# A minibinder against a GreA/GreB domain protein

The target is a transcription elongation factor GreA/GreB C-terminal domain-containing protein from Burkholderiaceae.

Target sequence: MRKTIFLTRAHVERLNSLVVDQALPTHKRQSLREIIDQAIVCTHTSLPAKAITLHTPFLCIEAQHREHLLWRIVYPEDADYRQGKLSILSPAGMALFGLHEGQHVRVAVPESLNFLEITVEEVLEPERIH

Starting binder: GPEREAERLTAEMERARTEGELSPIYEEALPLAARARRRRRLVPPRVQRLIPELVRALEIRLIFRND

The predicted pose of the binder on its target:
């Protein structure tokens, strides 16, 4: 089963600026480059409605405590834990990007042998946020 | 005691802004949780709940990373 990632041209341009940013760790830049390289570039209206992409609100659940989390993936300068704005460069942001409803991922806790399992419960539409 | 230590670590977690500030707190919280689990009879039920919740909150923040 292949993970298919969709990006707009604007997404690609902005993410490429992060790939070349020498202030960022090499492993994060490499992981981001891999996302860009495998992506299908499309128009905004062609983005899949039920896949996590930039700025798309989604509801997920952490398996051990079954806590519901309302997140969206954003560019790093817009990250804000208290608003659920998750950087694309974060461990969870990298792992969740491109997943569809019902998919799950194990996210390694930095500098630890522990993992958190996160399941994508629902990808939300903009009118549900109003 | 374990309650005071957990409350201190919770306050430090709330003030932390970077992975570098969170990692030492997490490293301190793990042994606290292990000690509380081993000495369950000496730890009030409220504190028995508080410490695992602190560890989970730190783990979520670390994978979220506010850098």
């Amino acid at each position: 089963m292949r993970k298919t990632i969709f990006l707009t041209r604007a997404h690609v341009e902005r993410l490429n600026s992060l790939v070349v940013d020498q202030a960022l760790p090499t492993h994060k830049r490499q992981s981001l480059r891999e996302i860009i390289d495998q992506a299908i570039v499309c128009t905004h209206t062609s983005l899949p409605a039920k896949a996590i992409t930039l700025h798309t609100p989604f509801l997920c659940i952490e398996a051990q405590h079954r806590e519901h989390l309302l997140w969206r993936i954003v560019y790093p300068e817009d990250a804000d834990y208290r608003q659920g704005k998750l950087s694309i460069l974060s461990p969870a942001g990298m792992a969740l990007f491109g997943l569809h409803e019902g998919q799950h991922v194990r996210v390694a806790v930095p500098e630890s042998l522990n993992f958190l399992e996160i399941t994508v419960e629902e990808v939300l539409e903009p009118e549900r946020i109003h | 005691g374990p309650e005071r230590e957990a409350e201190r670590l919770t306050a430090e977690m709330e003030r932390a802004r970077t992975e570098g500030e969170l990692s030492p707190i997490y490293e301190e919280a793990l042994p606290l949780a292990a000690r509380a689990r081993r000495r369950r009879r000496l730890v009030p039920p409220r504190v028995q709940r508080l410490i695992p919740e602190l560890v989970r909150a730190l783990e979520i923040r670390l994978i979220f990373r506010n850098d």

Nothing here is measured: structures and binding outcomes alike are computational predictions.

## The third helix and its tail

Trial 1 changes the binder's P to S at position 52, E to A at 59, F to T at 64 and N to D at 66. P52 and N66 have no steady partners, E59 contacts target V109, N114 and L116, and F64 lies against a target patch including W71, Y81 and L86. The modelled interface improves greatly, and this design becomes the reference, on which further changes are made. D66 forms a salt bridge with target K28 and a hydrogen bond with S87, while S52 hydrogen-bonds to target H65. These polar links plausibly outweigh the reduced packing of A59 and T64, though no change is isolated.

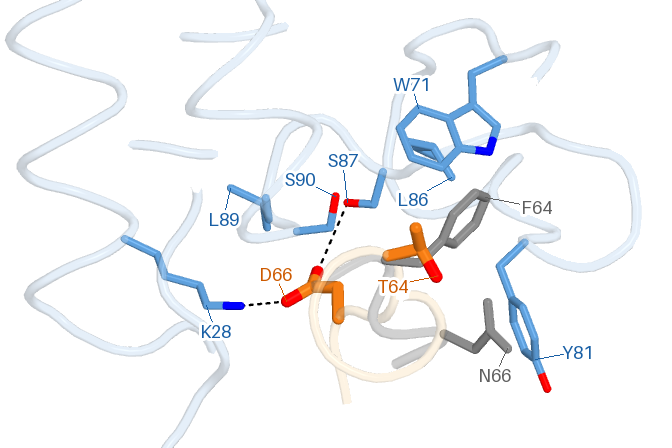
F to T at 64 and N to D at 66, old side chains gray and new orange, with target residues including K28, W71, L86 and S87 in blue. Throughout, dashed lines are the polar contacts of just the one model drawn; the text goes by what most predictions agree on, which may be fewer bonds.

Trial 2 changes E to I at position 19, L to S at 62, I to M at 63 and R to V at 65. E19 and L62 touch target P110, I63 nestles among target A92, V107, V109 and L116, and R65 grazes target Y81. The modelled interface deteriorates sharply. No reliable binding arrangement emerges, perhaps because the hydrophobic packing at 62 and 63 is disturbed.

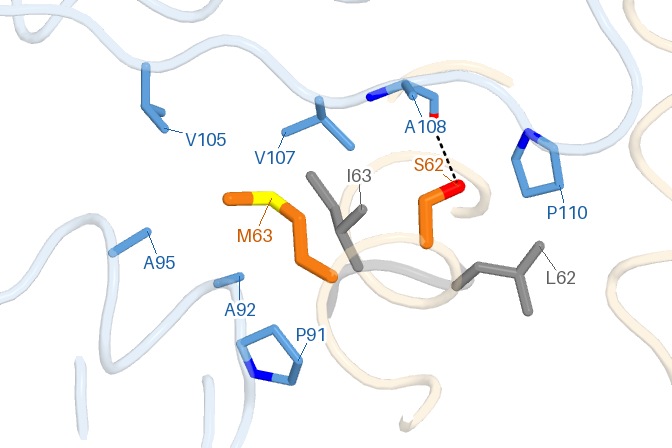
I to M at 63 and L to S at 62, with target A92, V107 and P110.

Trial 3 changes E to R at position 53, which has no steady contact, and R to V at 56, which touches target H65 and pairs with E67. The modelled interface improves, making this the reference. R53 takes over both interactions, while V56 rests against target E62, Q64 and H65. The pair seems to add packing without sacrificing the salt bridge.

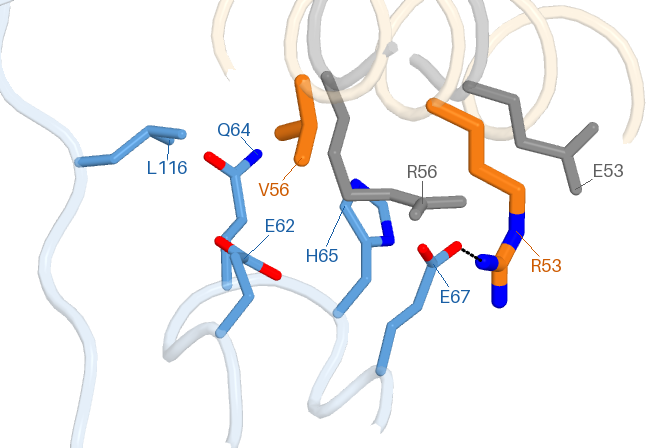
R to V at 56 and E to R at 53, with target E62, Q64, H65 and E67.

## Around target A92 and K28

Trial 4 changes I to E at position 63, whose backbone hydrogen-bonds to target A92, and D to M at 66, the partner of target K28. A large deterioration of the modelled interface follows, and the binder cannot be placed with confidence. Putting a charge in a hydrophobic pocket and removing a salt bridge could each be costly.

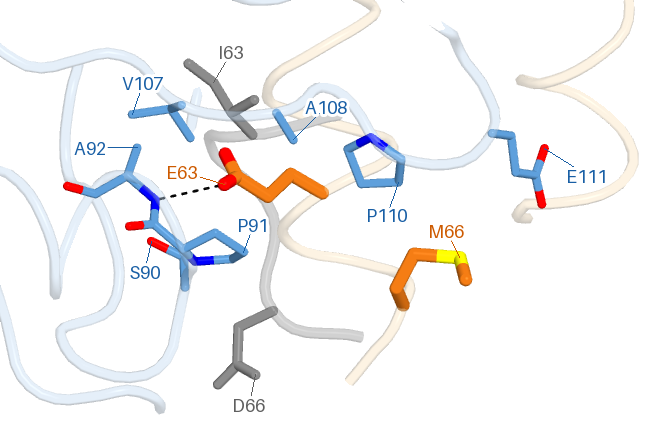
I to E at 63 and D to M at 66, with target S90, A92 and V107.

In trial 5, the changes are S to T at position 52, which hydrogen-bonds to target Q64 and H65, and I to F at 63, in the pocket. The modelled interface deteriorates badly. T52 touches H65 without those bonds. F63 reaches further, to target A95, V105 and I118, but binder L62 loses target P110. The ring may be too bulky to let the helix seat properly.

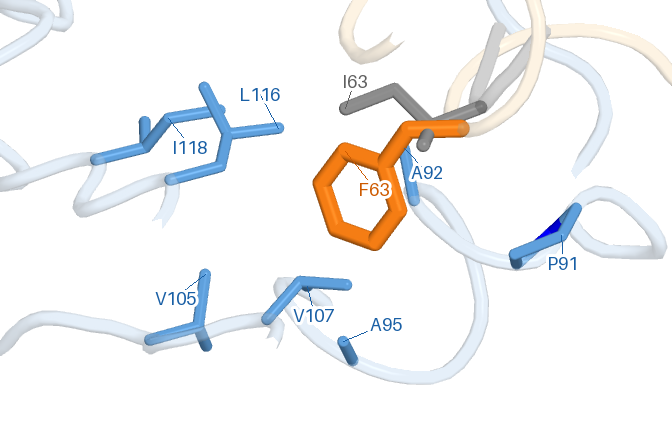
I to F at 63, with target A92, A95, V105, V107 and I118.

Trial 6 changes E to Q at position 14, V to K at 56 and D to L at 66. E14 has no steady partner, V56 lies against target E62, Q64 and H65, and D66 holds target K28 and S87. Here the modelled interface deteriorates greatly. Although K56 pairs with target E67, L66 offers only packing against target P76 and L89. Losing the tail's polar anchor probably contributes.

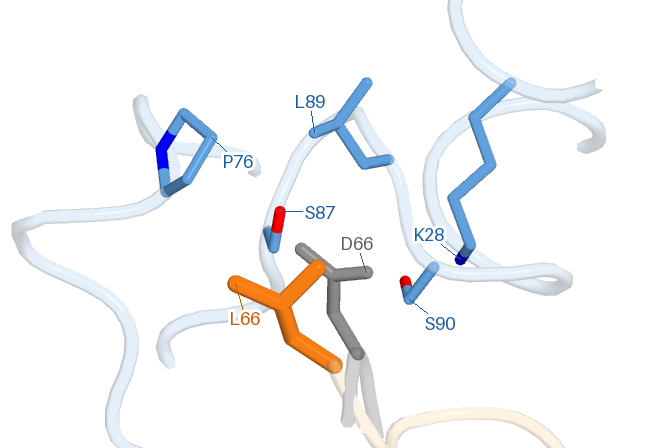
D to L at 66, with target K28, P76, S87 and L89.

Trial 7 changes L to M at position 62, which rests on target V109 and P110, and I to Y at 63, beside target A92 and V107. The modelled interface deteriorates severely. Y63 extends to target V105 and I118, while M62 holds no steady contact. As with phenylalanine, a larger ring may gain contacts at its neighbour's expense.

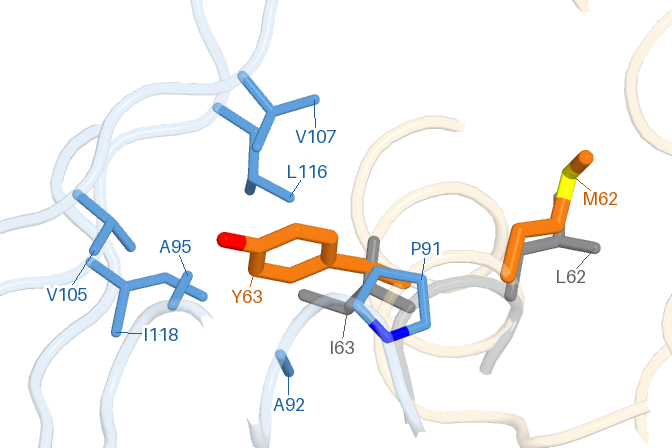
I to Y at 63 and L to M at 62, with target A92, V105, V107 and I118.

## The second helix and the neighbouring binding face

Trial 8 changes R to E at positions 37 and 39, neither in steady contact with the target. The modelled interface is essentially unchanged, and the reference stays. The glutamates find no partners either, so these charges probably lie too far away to matter.

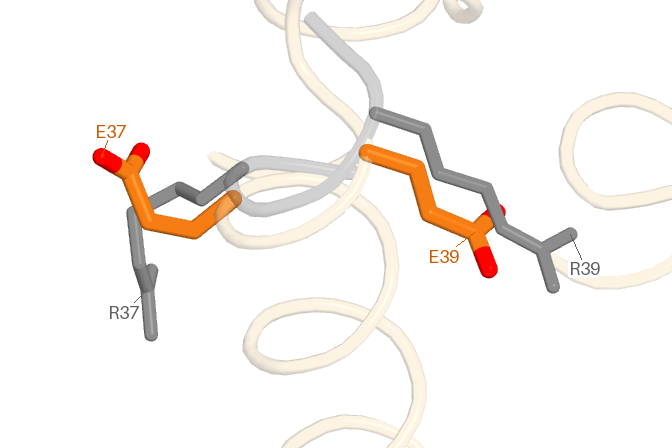
R to E at 37 and 39, with no target residue near enough to draw.

Trial 9 changes L to S at position 30, which just brushes target N114, and R to H at 61, which lacks a steady partner. The modelled interface deteriorates markedly. S30 still brushes N114, and H61 grazes target Y81. The contacts do not explain the loss.

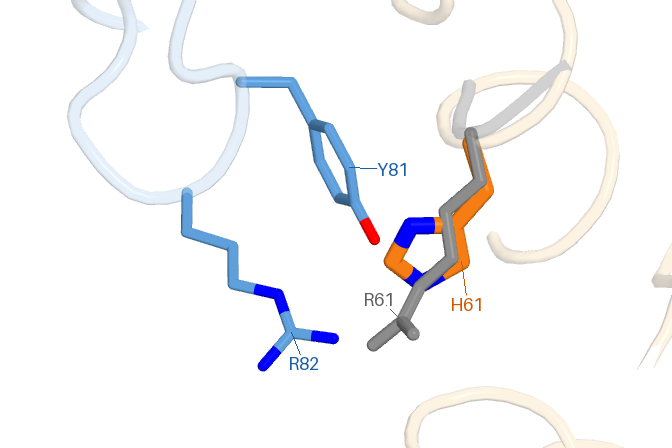
R to H at 61, with target Y81 and R82.

Trial 10 changes Y to A at position 26, L to Q at 62, I to Q at 63 and T to M at 64. Y26, L62 and I63 all touch target V109, while T64 meets target W71 and L86. The modelled interface deteriorates greatly, leaving the binder's placement uncertain. Stripping the hydrophobic cover from V109 is a plausible cause.

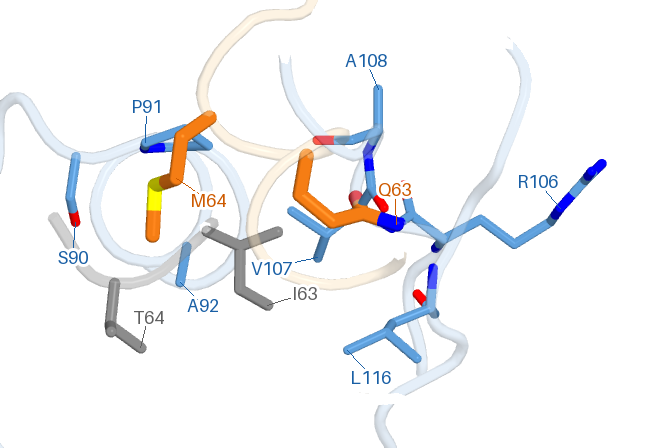
I to Q at 63 and T to M at 64, laid onto the reference's pose, with target P91, A92, V107 and L116.

Trial 11 changes L to V at position 30, near target N114, and R to G at 53, which contacts target H65 and E67. The modelled interface holds about level, and neither change is kept. V30 still skims N114, and G53 gives up the E67 salt bridge. That bridge therefore looks dispensable, hinting that V56 matters in trial 3.

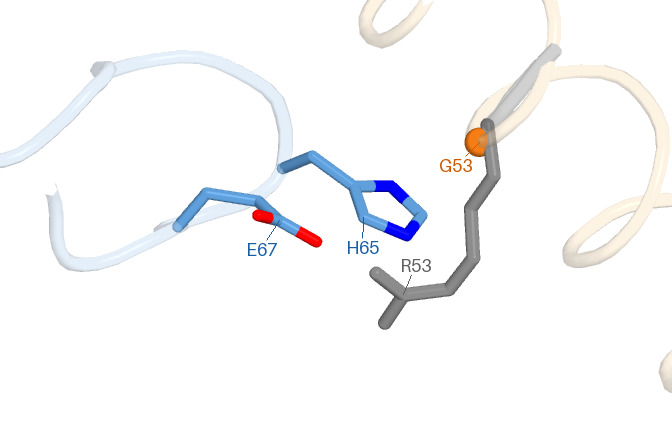
R to G at 53, with target H65 and E67.

## The pocket and its rim at target Y81 and E111

Trial 12 changes T to F at position 64, R to W at 65 and D to L at 66, where the old residues touch target W71, Y81 and K28, respectively. The modelled interface deteriorates steeply, with no dependable placement. Bulky neighbours may crowd the surface just as the polar anchor disappears.

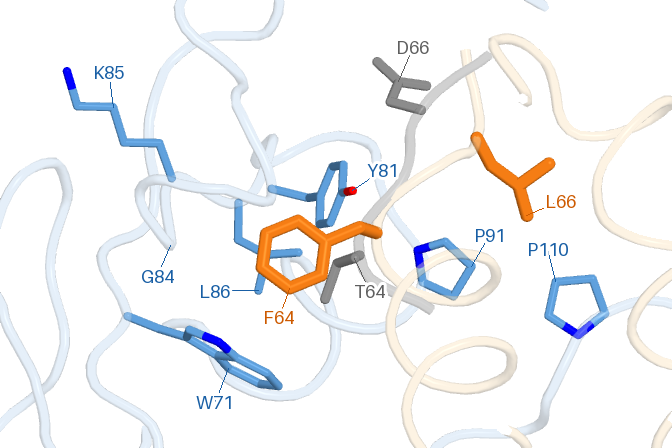
T to F at 64 and D to L at 66, with target W71, Y81 and L86.

Trial 13 changes S to P at position 52, I to V at 63 and D to T at 66. The old residues engage the target's Q64 and H65, its pocket, and its K28 and S87, respectively. The modelled interface deteriorates. V63 keeps isoleucine's contacts, whereas P52 loses its hydrogen bonds and T66 retains only packing against target L89 and S90. The missing polar links may explain the loss, and valine's similar shape may limit it.

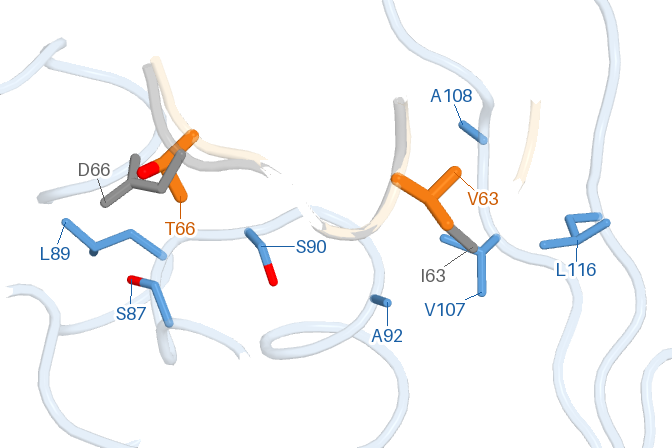
I to V at 63 and D to T at 66, with target S87, L89, A92 and V107.

Trial 14 changes S to V at position 23 and R to D at 49, both without steady partners, and R to I at 65, which leans on target Y81. The modelled interface improves, and this becomes the reference. V23 meets target E111, D49 grazes target H65, and I65 stays on Y81, joined by binder R61. Binder A16 gains a backbone hydrogen bond to target R82. Better packing around the rim is a likely reason, though the changes cannot be separated.

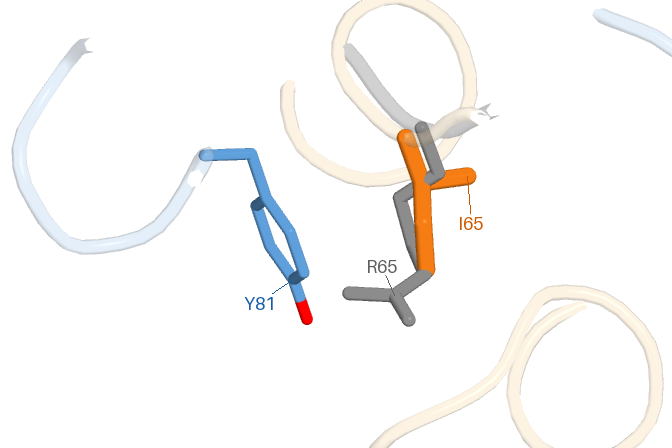
R to I at 65, with target Y81.

Trial 15 changes R to D at position 17, near the like-charged target R82, and I to N at 63, within the pocket. The modelled interface deteriorates heavily. D17 forms a salt bridge with R82, and N63 keeps its backbone bond but loses packing against target A92, V109 and L116. A peripheral charge pair apparently cannot make up for a polar side chain in this pocket.

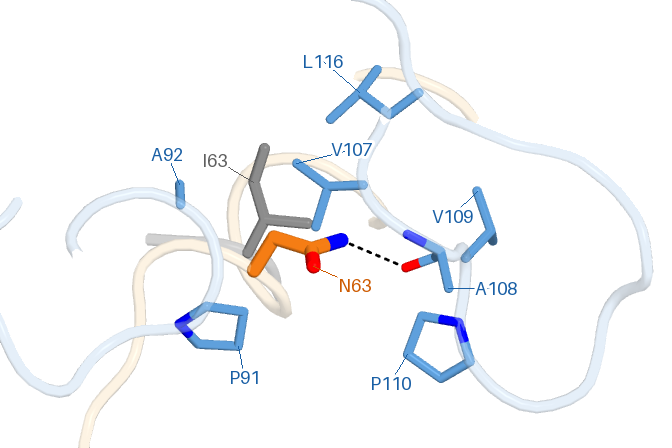
I to N at 63, with target A92, V107, V109 and L116.

Trial 16 changes M to Y at position 13, V to L at 23 and R to E at 53. M13 brushes target R82, V23 touches target E111, and R53 pairs with target E67. The modelled interface deteriorates. Y13 finds no partner, L23 keeps E111, and E53 loses the bridge. Since glycine is tolerated at 53, repulsion from E67 is a likelier cause than the missing bridge. Binder A16 and I65 also lose their rim contacts, which may contribute.

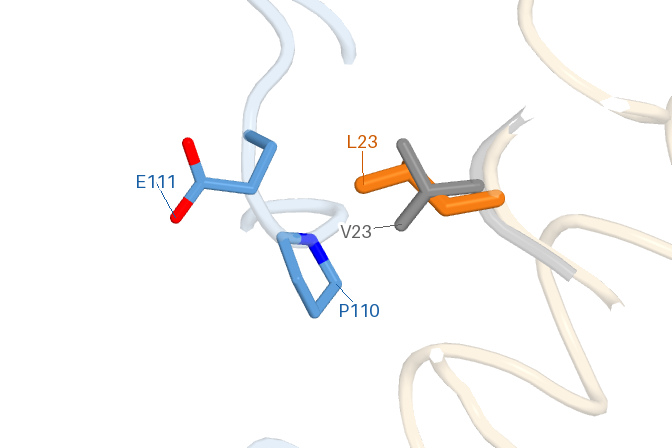
V to L at 23, with target P110 and E111.

## The interface as a whole

The best design carries the changes of trials 1, 3 and 14, and its confidently modelled interface improves greatly on the start.

Final binder: GPEREAERLTAEMERARTEGELVPIYEEALPLAARARRRRRLVPPRVQDLISRLVVALAIRLITIDD

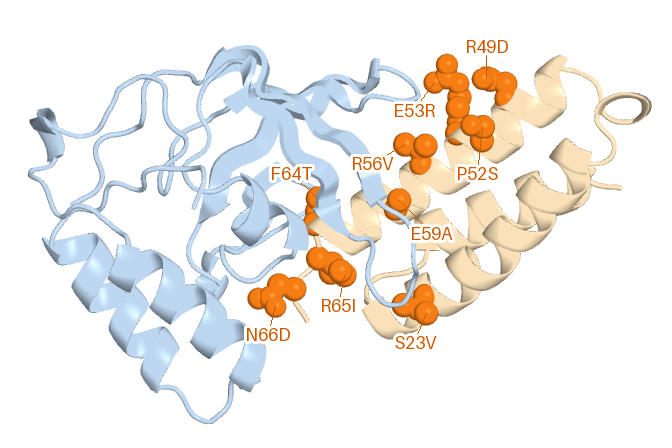
The final complex, target pale blue and binder pale orange, with side chains that differ from the start as orange spheres.

The predictions favor a medium-sized, branched hydrophobic residue at binder position 63, with isoleucine fitting among target A92, V107, V109 and L116, and binder L62 and Y26 covering V109. Every design replacing I63 fares worse, the valine variant least so, although each also carries other changes.

Around that core, they favor aspartate at 66 for target K28 and S87, serine at 52 for target Q64 and H65, and compact side chains such as binder V23, V56, A59, T64 and I65, all supported only in combination. They disfavor aromatic, polar or charged residues at 63, a hydrophobic residue at 66 and possibly an acid at 53. Extra contacts or salt bridges bring no predicted gain when they come with a disturbed pocket or a lost tail anchor.